# Questions at an Interface: A Minibinder for UPF0201 Protein CW703_04115

The target is UPF0201 protein CW703_04115, from Candidatus Bathyarchaeota; the stretch used here may be one domain of it.

Target sequence: MKFHLKGQVKIYPTEDLEKVKTAVENIFSSINFRLEDAGDFQVLFFESETMDSLQKMKNILRQDQIRDAVRRFLNERIEENKIRFWLNKQVAFVGHVSVCEIPTESSLGPIEVEIECEDPKKLVDWLSPSSIQ

The binder is a 92-residue minibinder, and it begins as the first incumbent.

Starting design: DFEKKAKLIFDDFIFMASSSYFDGVVSPEDYSITKNEDGSYTLRLNVSKNPRLKKLLLLIMKKGFIYDDGDISIDISYDEDDDDFYVTVRRN

Folding the sequences together gives this model.
């Protein structure tokens, strides 16, 4: 089954590259980074071909007791074989997850994530299962 | 420009505080921005109605801010009597 996670995050001059990289690594594992200079800011790209990349996020959603809210949010953002969502950088830096309302949630830009997989609804159910069941 | 950087930082902080996942409705009375005599800027943010946001801000106090360009410093403090966080941005 095909799984591909890719993301990007802008790094502005008021931000520290290593801290932004830490923010991404706090949420995702088993990822490869690539940095590009875009003049006014840098862009840190990351990607993975394994669902292991989501294991940290899955644990955070359970521990913080936000699985029902995140599940509803992600289900509303499934388009065909893709899920797109955005995370707050500062929240990720301290090891937590706050999904952003796109694209106006942050003046400094969010962590942008896109997951392509065969069954996005099944993936969301695995990532953020209902706490009632 | 220092003033511009301070405004960007505070805007991002207010957006974070207004996230629907914290059930936060940030009213104008819940925050204020002040320019201090020394030229620094302080954001006051009340969290009395948002315990999830309070927990997050305490973690930020402990672990630090993502913002850092070497020319500024950011301090955060908490007034437990009023449930107010104060975020101050200074030029180094």
């Amino acid at each position: 089954m095909k799984f591909h996670l890719k993301g990007q995050v802008k790094i502005y001059p008021t931000e520290d590259l290593e801290k932004v990289k830490t923010a991404v690594e706090n949420i995702f594992s088993s990822i490869n980074f690539r940095l590009e200079d875009a003049g006014d800011f840098q862009v840190l790209f990351f990607e993975s071909e394994t669902m292991d990349s989501l294991q940290k996020m899955k644990n955070i959603l359970r521990q913080d007791q936000i699985r029902d809210a995140v599940r509803r949010f992600l289900n509303e953002r499934i388009e065909e074989n893709k899920i797109r969502f955005w995370l707050n950088k500062q929240v990720a830096f301290v090891g937590h997850v706050s999904v952003c309302e796109i694209p106006t949630e942050s003046s400094l830009g969010p962590i942008e994530v896109e997951i392509e997989c065969e069954d996005p609804k099944k993936l969301v159910d695995w990532l953020s299962p209902s706490s009632i069941q | 420009d220092f003033e511009k950087k301070a405004k960007l930082i505070f805007d991002d902080f207010i957006f974070m505080a207004s996230s629907s996942y914290f059930d936060g409705v940030v009213s104008p009375e819940d925050y204020s921005i002040t320019k201090n005599e020394d030229g620094s800027y302080t954001l006051r943010l009340n969290v009395s109605k948002n315990p999830r946001l309070k927990k997050l801000l305490l973690l930020i106090m402990k672990k630090g801010f993502i913002y850092d360009d070497g020319d500024i410093s950011i301090d955060i403090s908490y007034d437990e009597d009023d449930d107010d966080f104060y975020v101050t941005v200074r030029r180094n």

How does it sit? Helix 1 lays Leu8, Asp12 and Phe15 along the target's Glu105-Leu108 stretch, with Met16 on target Val91. Helix 2 sets Leu56, Leu59, Ile60 and Lys63 against the target helix around Gln90 and Val94. The loop after it, Gly64 to Asp69, reaches target Thr14, Lys19 and Gln90, with Ile66 at its center. Structures and binding changes alike are computed by models that judge predicted interfaces; nothing here has been measured.

## p.Tyr21Phe + p.Asp68Glu

Problem: Loop residue Tyr21 packs on target Val70 and Val99. Asp68, in the loop after helix 2, pairs backbone to backbone with target Thr14, its charge close to target Asp16. What happens if Tyr21 loses its hydroxyl and Asp68 gains length?

Solution: Predicted affinity is about the same, so the incumbent stays. Phe21 keeps both valines and adds target Ala69; Glu68 keeps its backbone bond and forms a salt bridge with target Lys19. Both swaps are conservative, which may be why little changes.

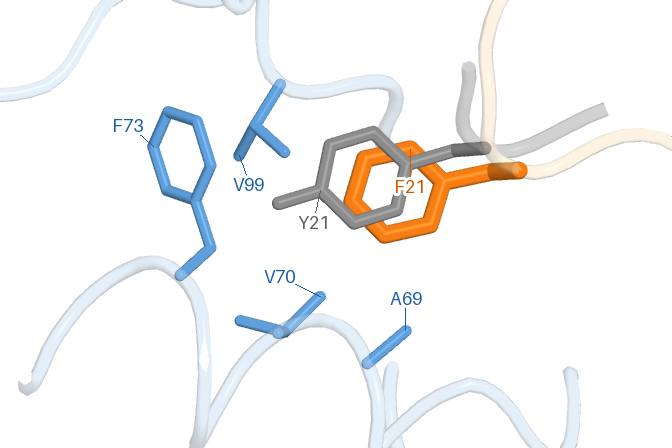
Close-up of p.Tyr21Phe, with the old side chain gray, the new one orange and target residues Ala69, Val70, Phe73 and Val99 blue. Dashes in these pictures mark polar contacts in a single prediction; some don't hold up in repeat predictions, and the text doesn't count them.

## p.Lys5Asp + p.Ile74Val

Problem: Lys5, on helix 1, packs on target Thr14. Ile74, on strand 3, has no steady target contact. Does reversing the charge at 5 and trimming 74 help or hurt?

Solution: Predicted affinity is higher, and this candidate becomes the incumbent. Asp5 still packs on Thr14, Val74 still touches nothing, and Met16 gains target Asn88. These contacts hardly explain the gain, and the two mutations cannot be separated.

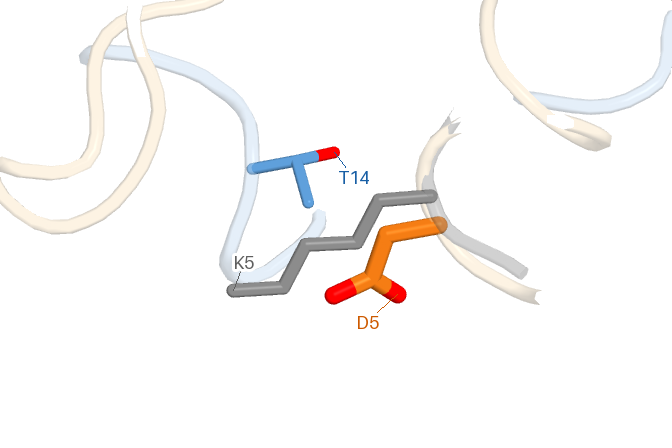
Close-up of p.Lys5Asp beside target Thr14.

## p.Leu59Tyr + p.Ile66Phe

Problem: Leu59, on helix 2, packs on target Val94. Loop residue Ile66 packs on target Glu15, Lys19, Lys89 and Phe93, while its backbone bonds to Asp16 and Gln90. Can both positions take an aromatic ring?

Solution: Predicted affinity is far lower, and the incumbent stays. The model cannot place this candidate reliably, so no new contacts can be read. One or both rings may be too bulky for the space the aliphatic side chains filled.

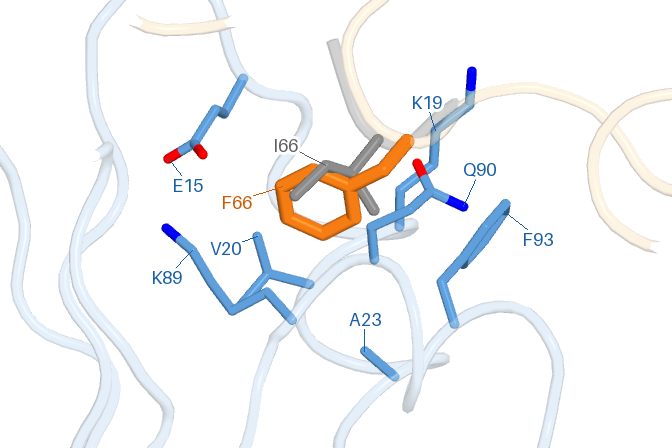
Close-up of p.Ile66Phe with target Glu15, Lys19, Val20, Ala23, Lys89, Gln90 and Phe93.

## p.Asp11Phe + p.Asp12Asn

Problem: On helix 1, Asp11 only grazes target Ser107, while Asp12 hydrogen-bonds to Ser106 and packs on Leu108. What if one becomes aromatic and the other loses its charge?

Solution: The incumbent holds, for predicted affinity is lower. Phe11 finds no steady contact, and Asn12 makes only glancing ones. Met16 also leaves target Asn88. Losing the bond to Ser106 is a likely cost, though Phe11 may share the blame.

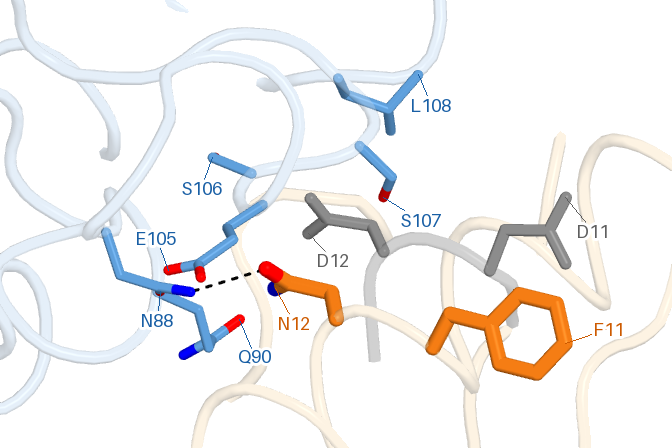
Close-up of p.Asp11Phe and p.Asp12Asn with target Asn88, Gln90, Glu105, Ser106, Ser107 and Leu108.

## p.Ile60Val + p.Asp69Gln

Problem: Ile60, on helix 2, packs on target Gln90. Asp69, in the loop, has no steady contact. Would a slimmer residue at 60 and a neutral, longer one at 69 improve matters?

Solution: Predicted affinity comes out lower, and the mutations are dropped. Yet Val60 touches both Gln90 and Val94, and Gln69 reaches target Pro13, Thr14 and Glu15. The contacts do not explain the loss: more touching is not always better.

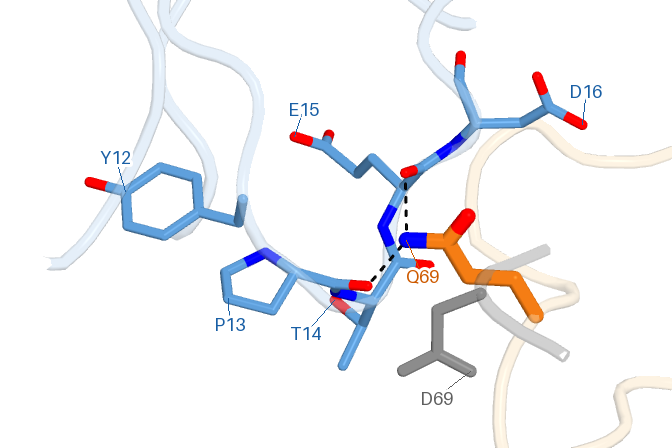
Close-up of p.Asp69Gln with target Tyr12, Pro13, Thr14, Glu15 and Asp16.

## p.Tyr21Lys + p.Tyr67Asp

Problem: Tyr21 now packs on target Ile66 and Ser98, and Tyr67, in the loop after helix 2, packs on Leu108. Can charged side chains replace both aromatics?

Solution: This candidate has lower predicted affinity and is set aside. Lys21 bonds to the backbone of target Val99, and Asp67 to Thr14. But Asp67 sits near target Glu15, and Met16 loses Asn88 and Val91. Like charges at 67 may contribute to the loss.

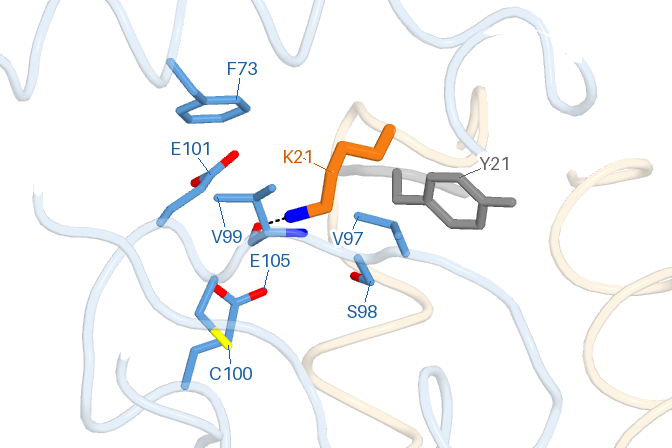
Close-up of p.Tyr21Lys with target Phe73, Val97, Ser98, Val99, Cys100, Glu101 and Glu105.

## p.Phe15Ser + p.Tyr67Asp

Problem: Phe15, on helix 1, packs on target Cys100, Glu105 and Ser106; Tyr67 again packs on Leu108. What if Asp67 returns, this time with a small polar residue at 15?

Solution: Again predicted affinity is lower, and the incumbent remains. Ser15 bonds to the backbone of Glu105 but gives up Cys100 and Ser106. Asp67 bonds to Thr14, while Asp68 loses its backbone pairing there. Both mutations remove aromatic surface, a plausible shared cause.

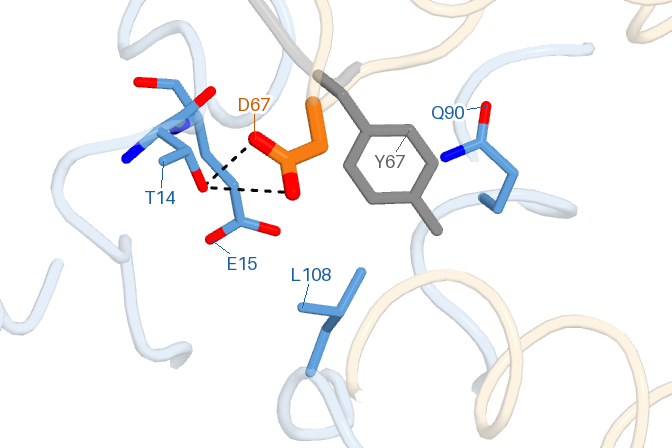
Close-up of p.Tyr67Asp with target Thr14, Glu15, Gln90 and Leu108.

## p.Ile66Val + p.Tyr67Phe

Problem: Ile66 packs on target Glu15, Lys19, Lys89 and Phe93, and neighboring Tyr67 on Leu108. How much do one carbon at 66 and one hydroxyl at 67 matter?

Solution: Enough that predicted affinity is lower; neither mutation is kept. Val66 keeps its backbone bonds, Lys19 and Phe93, but loses Glu15 and Lys89. Phe67 stays on Leu108. The smaller side chain at 66 probably covers less, though the missing hydroxyl may count too.

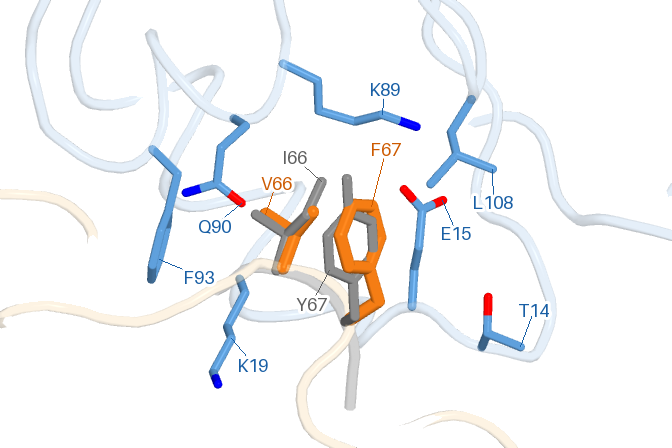
Close-up of p.Ile66Val and p.Tyr67Phe with target Thr14, Glu15, Lys19, Lys89, Gln90, Phe93 and Leu108.

## p.Ser20Val + p.Arg52Lys

Problem: Loop residue Ser20 hydrogen-bonds to target Glu101. Arg52, on helix 2, brushes Asp64, Gln65 and Ile66 of the target. Should a bond be traded for a greasy side chain, and Arg for Lys?

Solution: Predicted affinity is far higher, and a new incumbent takes over. Surprisingly, neither Val20 nor Lys52 has a steady target contact. The contacts do not explain the gain, nor which mutation brings it.

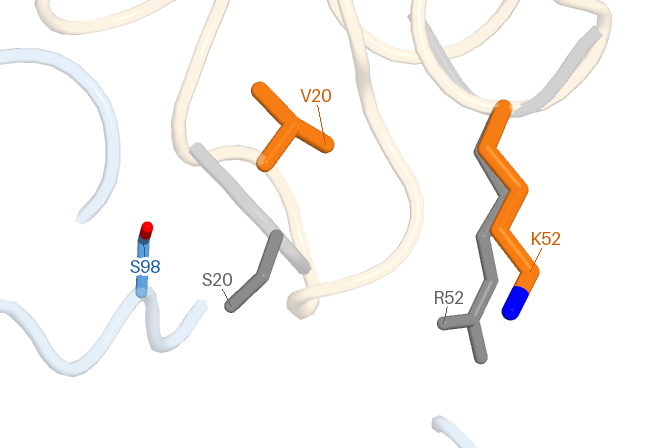
The old binder laid onto the new pose for p.Ser20Val and p.Arg52Lys, with target Ser98.

## p.Asp12Thr + p.Tyr21Phe

Problem: Asp12 bonds to target Ser106 and packs on Leu108, while Tyr21 merely grazes Ser98. Can Thr do Asp's work while Phe returns at 21?

Solution: No gain appears; predicted affinity is far lower, and the incumbent stays. Phe21 packs on target Ile66, Ala69, Val70, Ser98 and Val99, yet Thr12 only skims Gln90 and Leu108. Losing the bond to Ser106 is the likelier cause, since Phe21 was tolerated earlier beside another mutation.

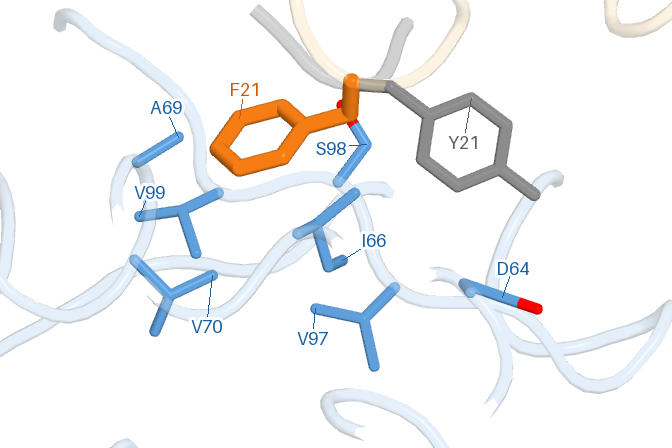
Close-up of p.Tyr21Phe with target Asp64, Ile66, Ala69, Val70, Val97, Ser98 and Val99.

## p.Leu8Glu + p.Lys52Arg

Problem: Leu8, on helix 1, barely meets target Ser107 and Leu108, and Lys52 has no steady contact. What if 8 becomes acidic and 52 returns to Arg?

Solution: Predicted affinity is higher, so both mutations are carried forward. Glu8 packs on Ser107, and Arg52 bonds to the backbone of target Asp64. A polar residue beside Ser107 and a new hydrogen bond both make chemical sense, but their shares are unknown.

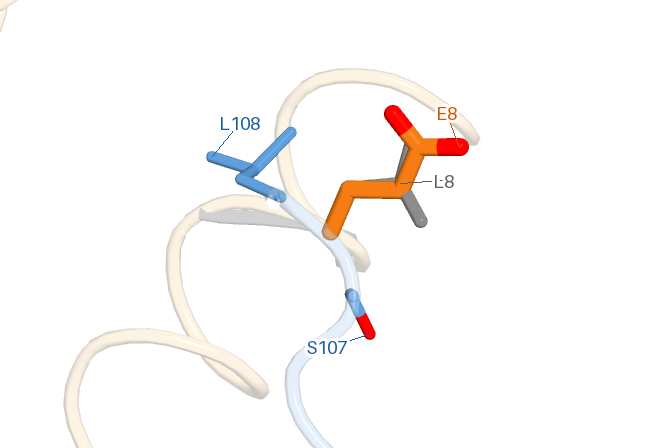
Close-up of p.Leu8Glu with target Ser107 and Leu108.

## p.Phe15Asp + p.Ile66Met

Problem: Phe15 packs on target Cys100 and Ser106. Ile66 packs on Glu15, Lys89, Gln90 and Phe93, with backbone bonds to Asp16 and Gln90. Would an acid at 15 and a flexible chain at 66 serve as well?

Solution: Not by this prediction: predicted affinity is lower, and the incumbent stands. Asp15 bonds to Ser107 but loses Cys100, and Met66 keeps most of Ile66's contacts. Placing Asp15 against target Glu105, acid on acid, may be part of the cost.

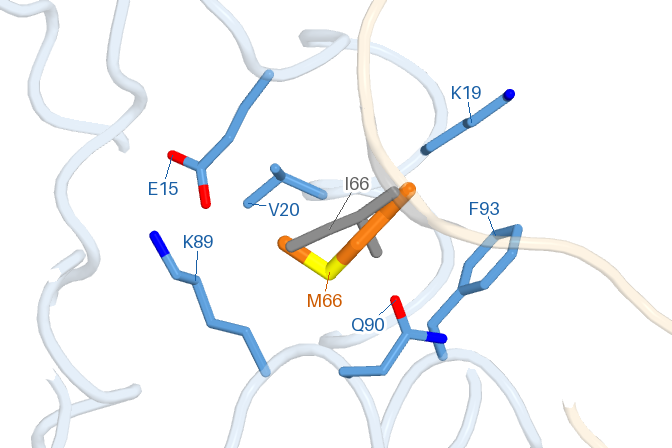
Close-up of p.Ile66Met with target Glu15, Lys19, Val20, Lys89, Gln90 and Phe93.

## p.Val47Ala + p.Tyr67Phe

Problem: Val47, in a loop, has no steady target contact. Tyr67 now packs on target Glu15, and its backbone bonds to Lys19. Are a smaller residue at 47 and a ring without its hydroxyl harmless?

Solution: Predicted affinity is far lower, and neither is adopted. Phe67 packs on Glu15 and Leu108 but loses the backbone bond to Lys19. That loss may matter, though Ala47 could also act from within the binder.

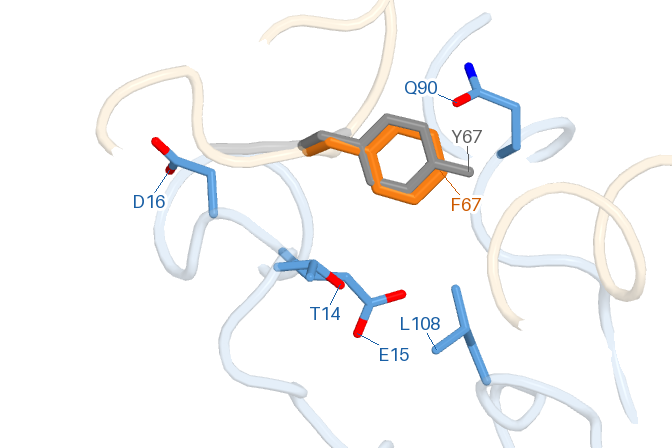
Close-up of p.Tyr67Phe with target Thr14, Glu15, Asp16, Gln90 and Leu108.

## p.Asp12Ser + p.Ser19Asp

Problem: Asp12 bonds to target Ser106 and packs on Leu108; Ser19, also on helix 1, grazes Ser98. What if the acid effectively moves from 12 to 19?

Solution: The incumbent survives, as predicted affinity is far lower. Asp19 does bond to Ser98, but Ser12 only brushes Asn88 and Ser107, and Phe15 leaves Cys100. Ser12 is probably too short to replace Asp, although Asp19 may contribute.

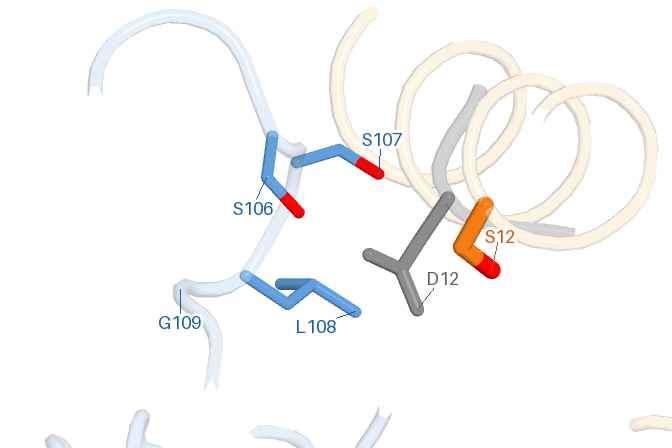
Close-up of p.Asp12Ser with target Ser106, Ser107, Leu108 and Gly109.

## p.Tyr21Met + p.Asp68Arg

Problem: Tyr21 packs on target Ile66. Asp68 pairs by backbone with Thr14 and packs on Asp16 despite the like charge. Does a basic residue at 68 fit better, with Met at 21?

Solution: Predicted affinity is lower, and the candidate is not kept. Arg68 bonds to the backbone of Pro13 and packs on Glu15 and Asp16, a sensible charge match. Met21 has no steady contact, however, and losing that aromatic may outweigh the match.

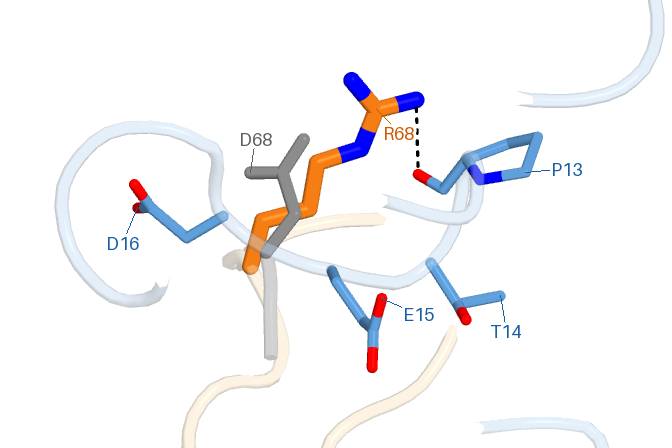
Close-up of p.Asp68Arg with target Pro13, Thr14, Glu15 and Asp16.

## p.Glu8Phe + p.Phe15Leu

Problem: Glu8 packs on target Ser107, and Phe15 on Cys100 and Ser106. Can the ring at 15 give way to Leu while 8 gains one?

Solution: Predicted affinity is far lower, leaving the incumbent in place. Phe8 packs on Ser107 and bonds to it through its backbone. Leu15 keeps Ser106 but loses Cys100, perhaps because it is smaller than Phe; the change at 8 may also cost.

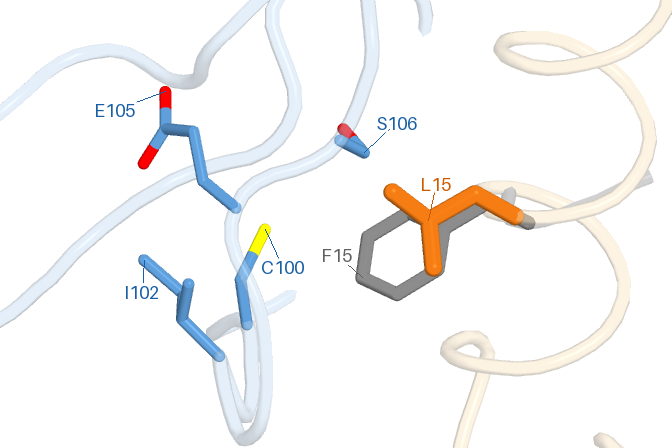
Close-up of p.Phe15Leu with target Cys100, Ile102, Glu105 and Ser106.

## The Final Design

The last incumbent is the overall best, with predicted affinity far higher than the start's. It differs by p.Lys5Asp, p.Leu8Glu, p.Ser20Val and p.Ile74Val; residue 52 is Arg again.

Final design: DFEKDAKEIFDDFIFMASSVYFDGVVSPEDYSITKNEDGSYTLRLNVSKNPRLKKLLLLIMKKGFIYDDGDISVDISYDEDDDDFYVTVRRN

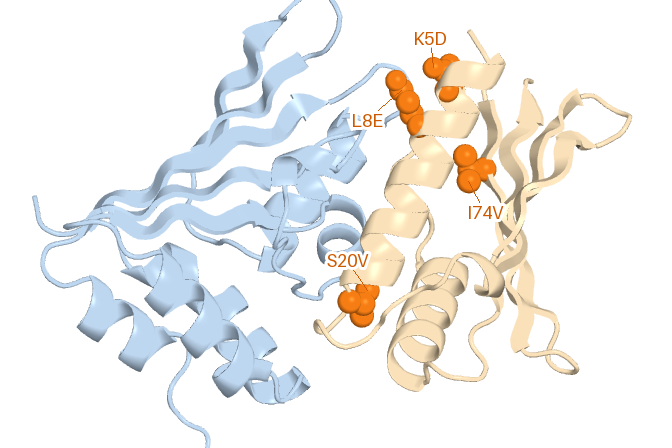
The whole final complex, target pale blue and binder pale orange, with the side chains that differ from the start as orange spheres.

## What This Target Wants from a Binder

The predictions favor Asp at 12, where it bonds to target Ser106 and packs on Leu108; Asn, Thr and Ser all accompany losses. They favor Phe at 15, against Cys100 and Ser106, over Ser, Asp or Leu. At 66 they favor Ile, which fits among Glu15, Lys89, Gln90 and Phe93 better than Val, Met or, it seems, Phe. Tyr suits 67, where Asp and Phe both appear in weaker candidates. Every one of these came with a partner mutation, so the pattern is stronger than any single case.

Elsewhere there is more room or more doubt. At 21, Phe is tolerated once, while Lys and Met appear only in losing pairs. At 68, Glu looks harmless and Arg unproven. Glu at 8 and Arg at 52 arrive together in a gain, as do Asp5 with Val74, and Val20 with a Lys52 that is later replaced.

What should be avoided? The predictions advise against trading Asp12's bond for glancing contact, shrinking Phe15, or setting new acids near target Glu15 and Glu105. They also warn against counting contacts alone: some candidates gain them and still fall behind.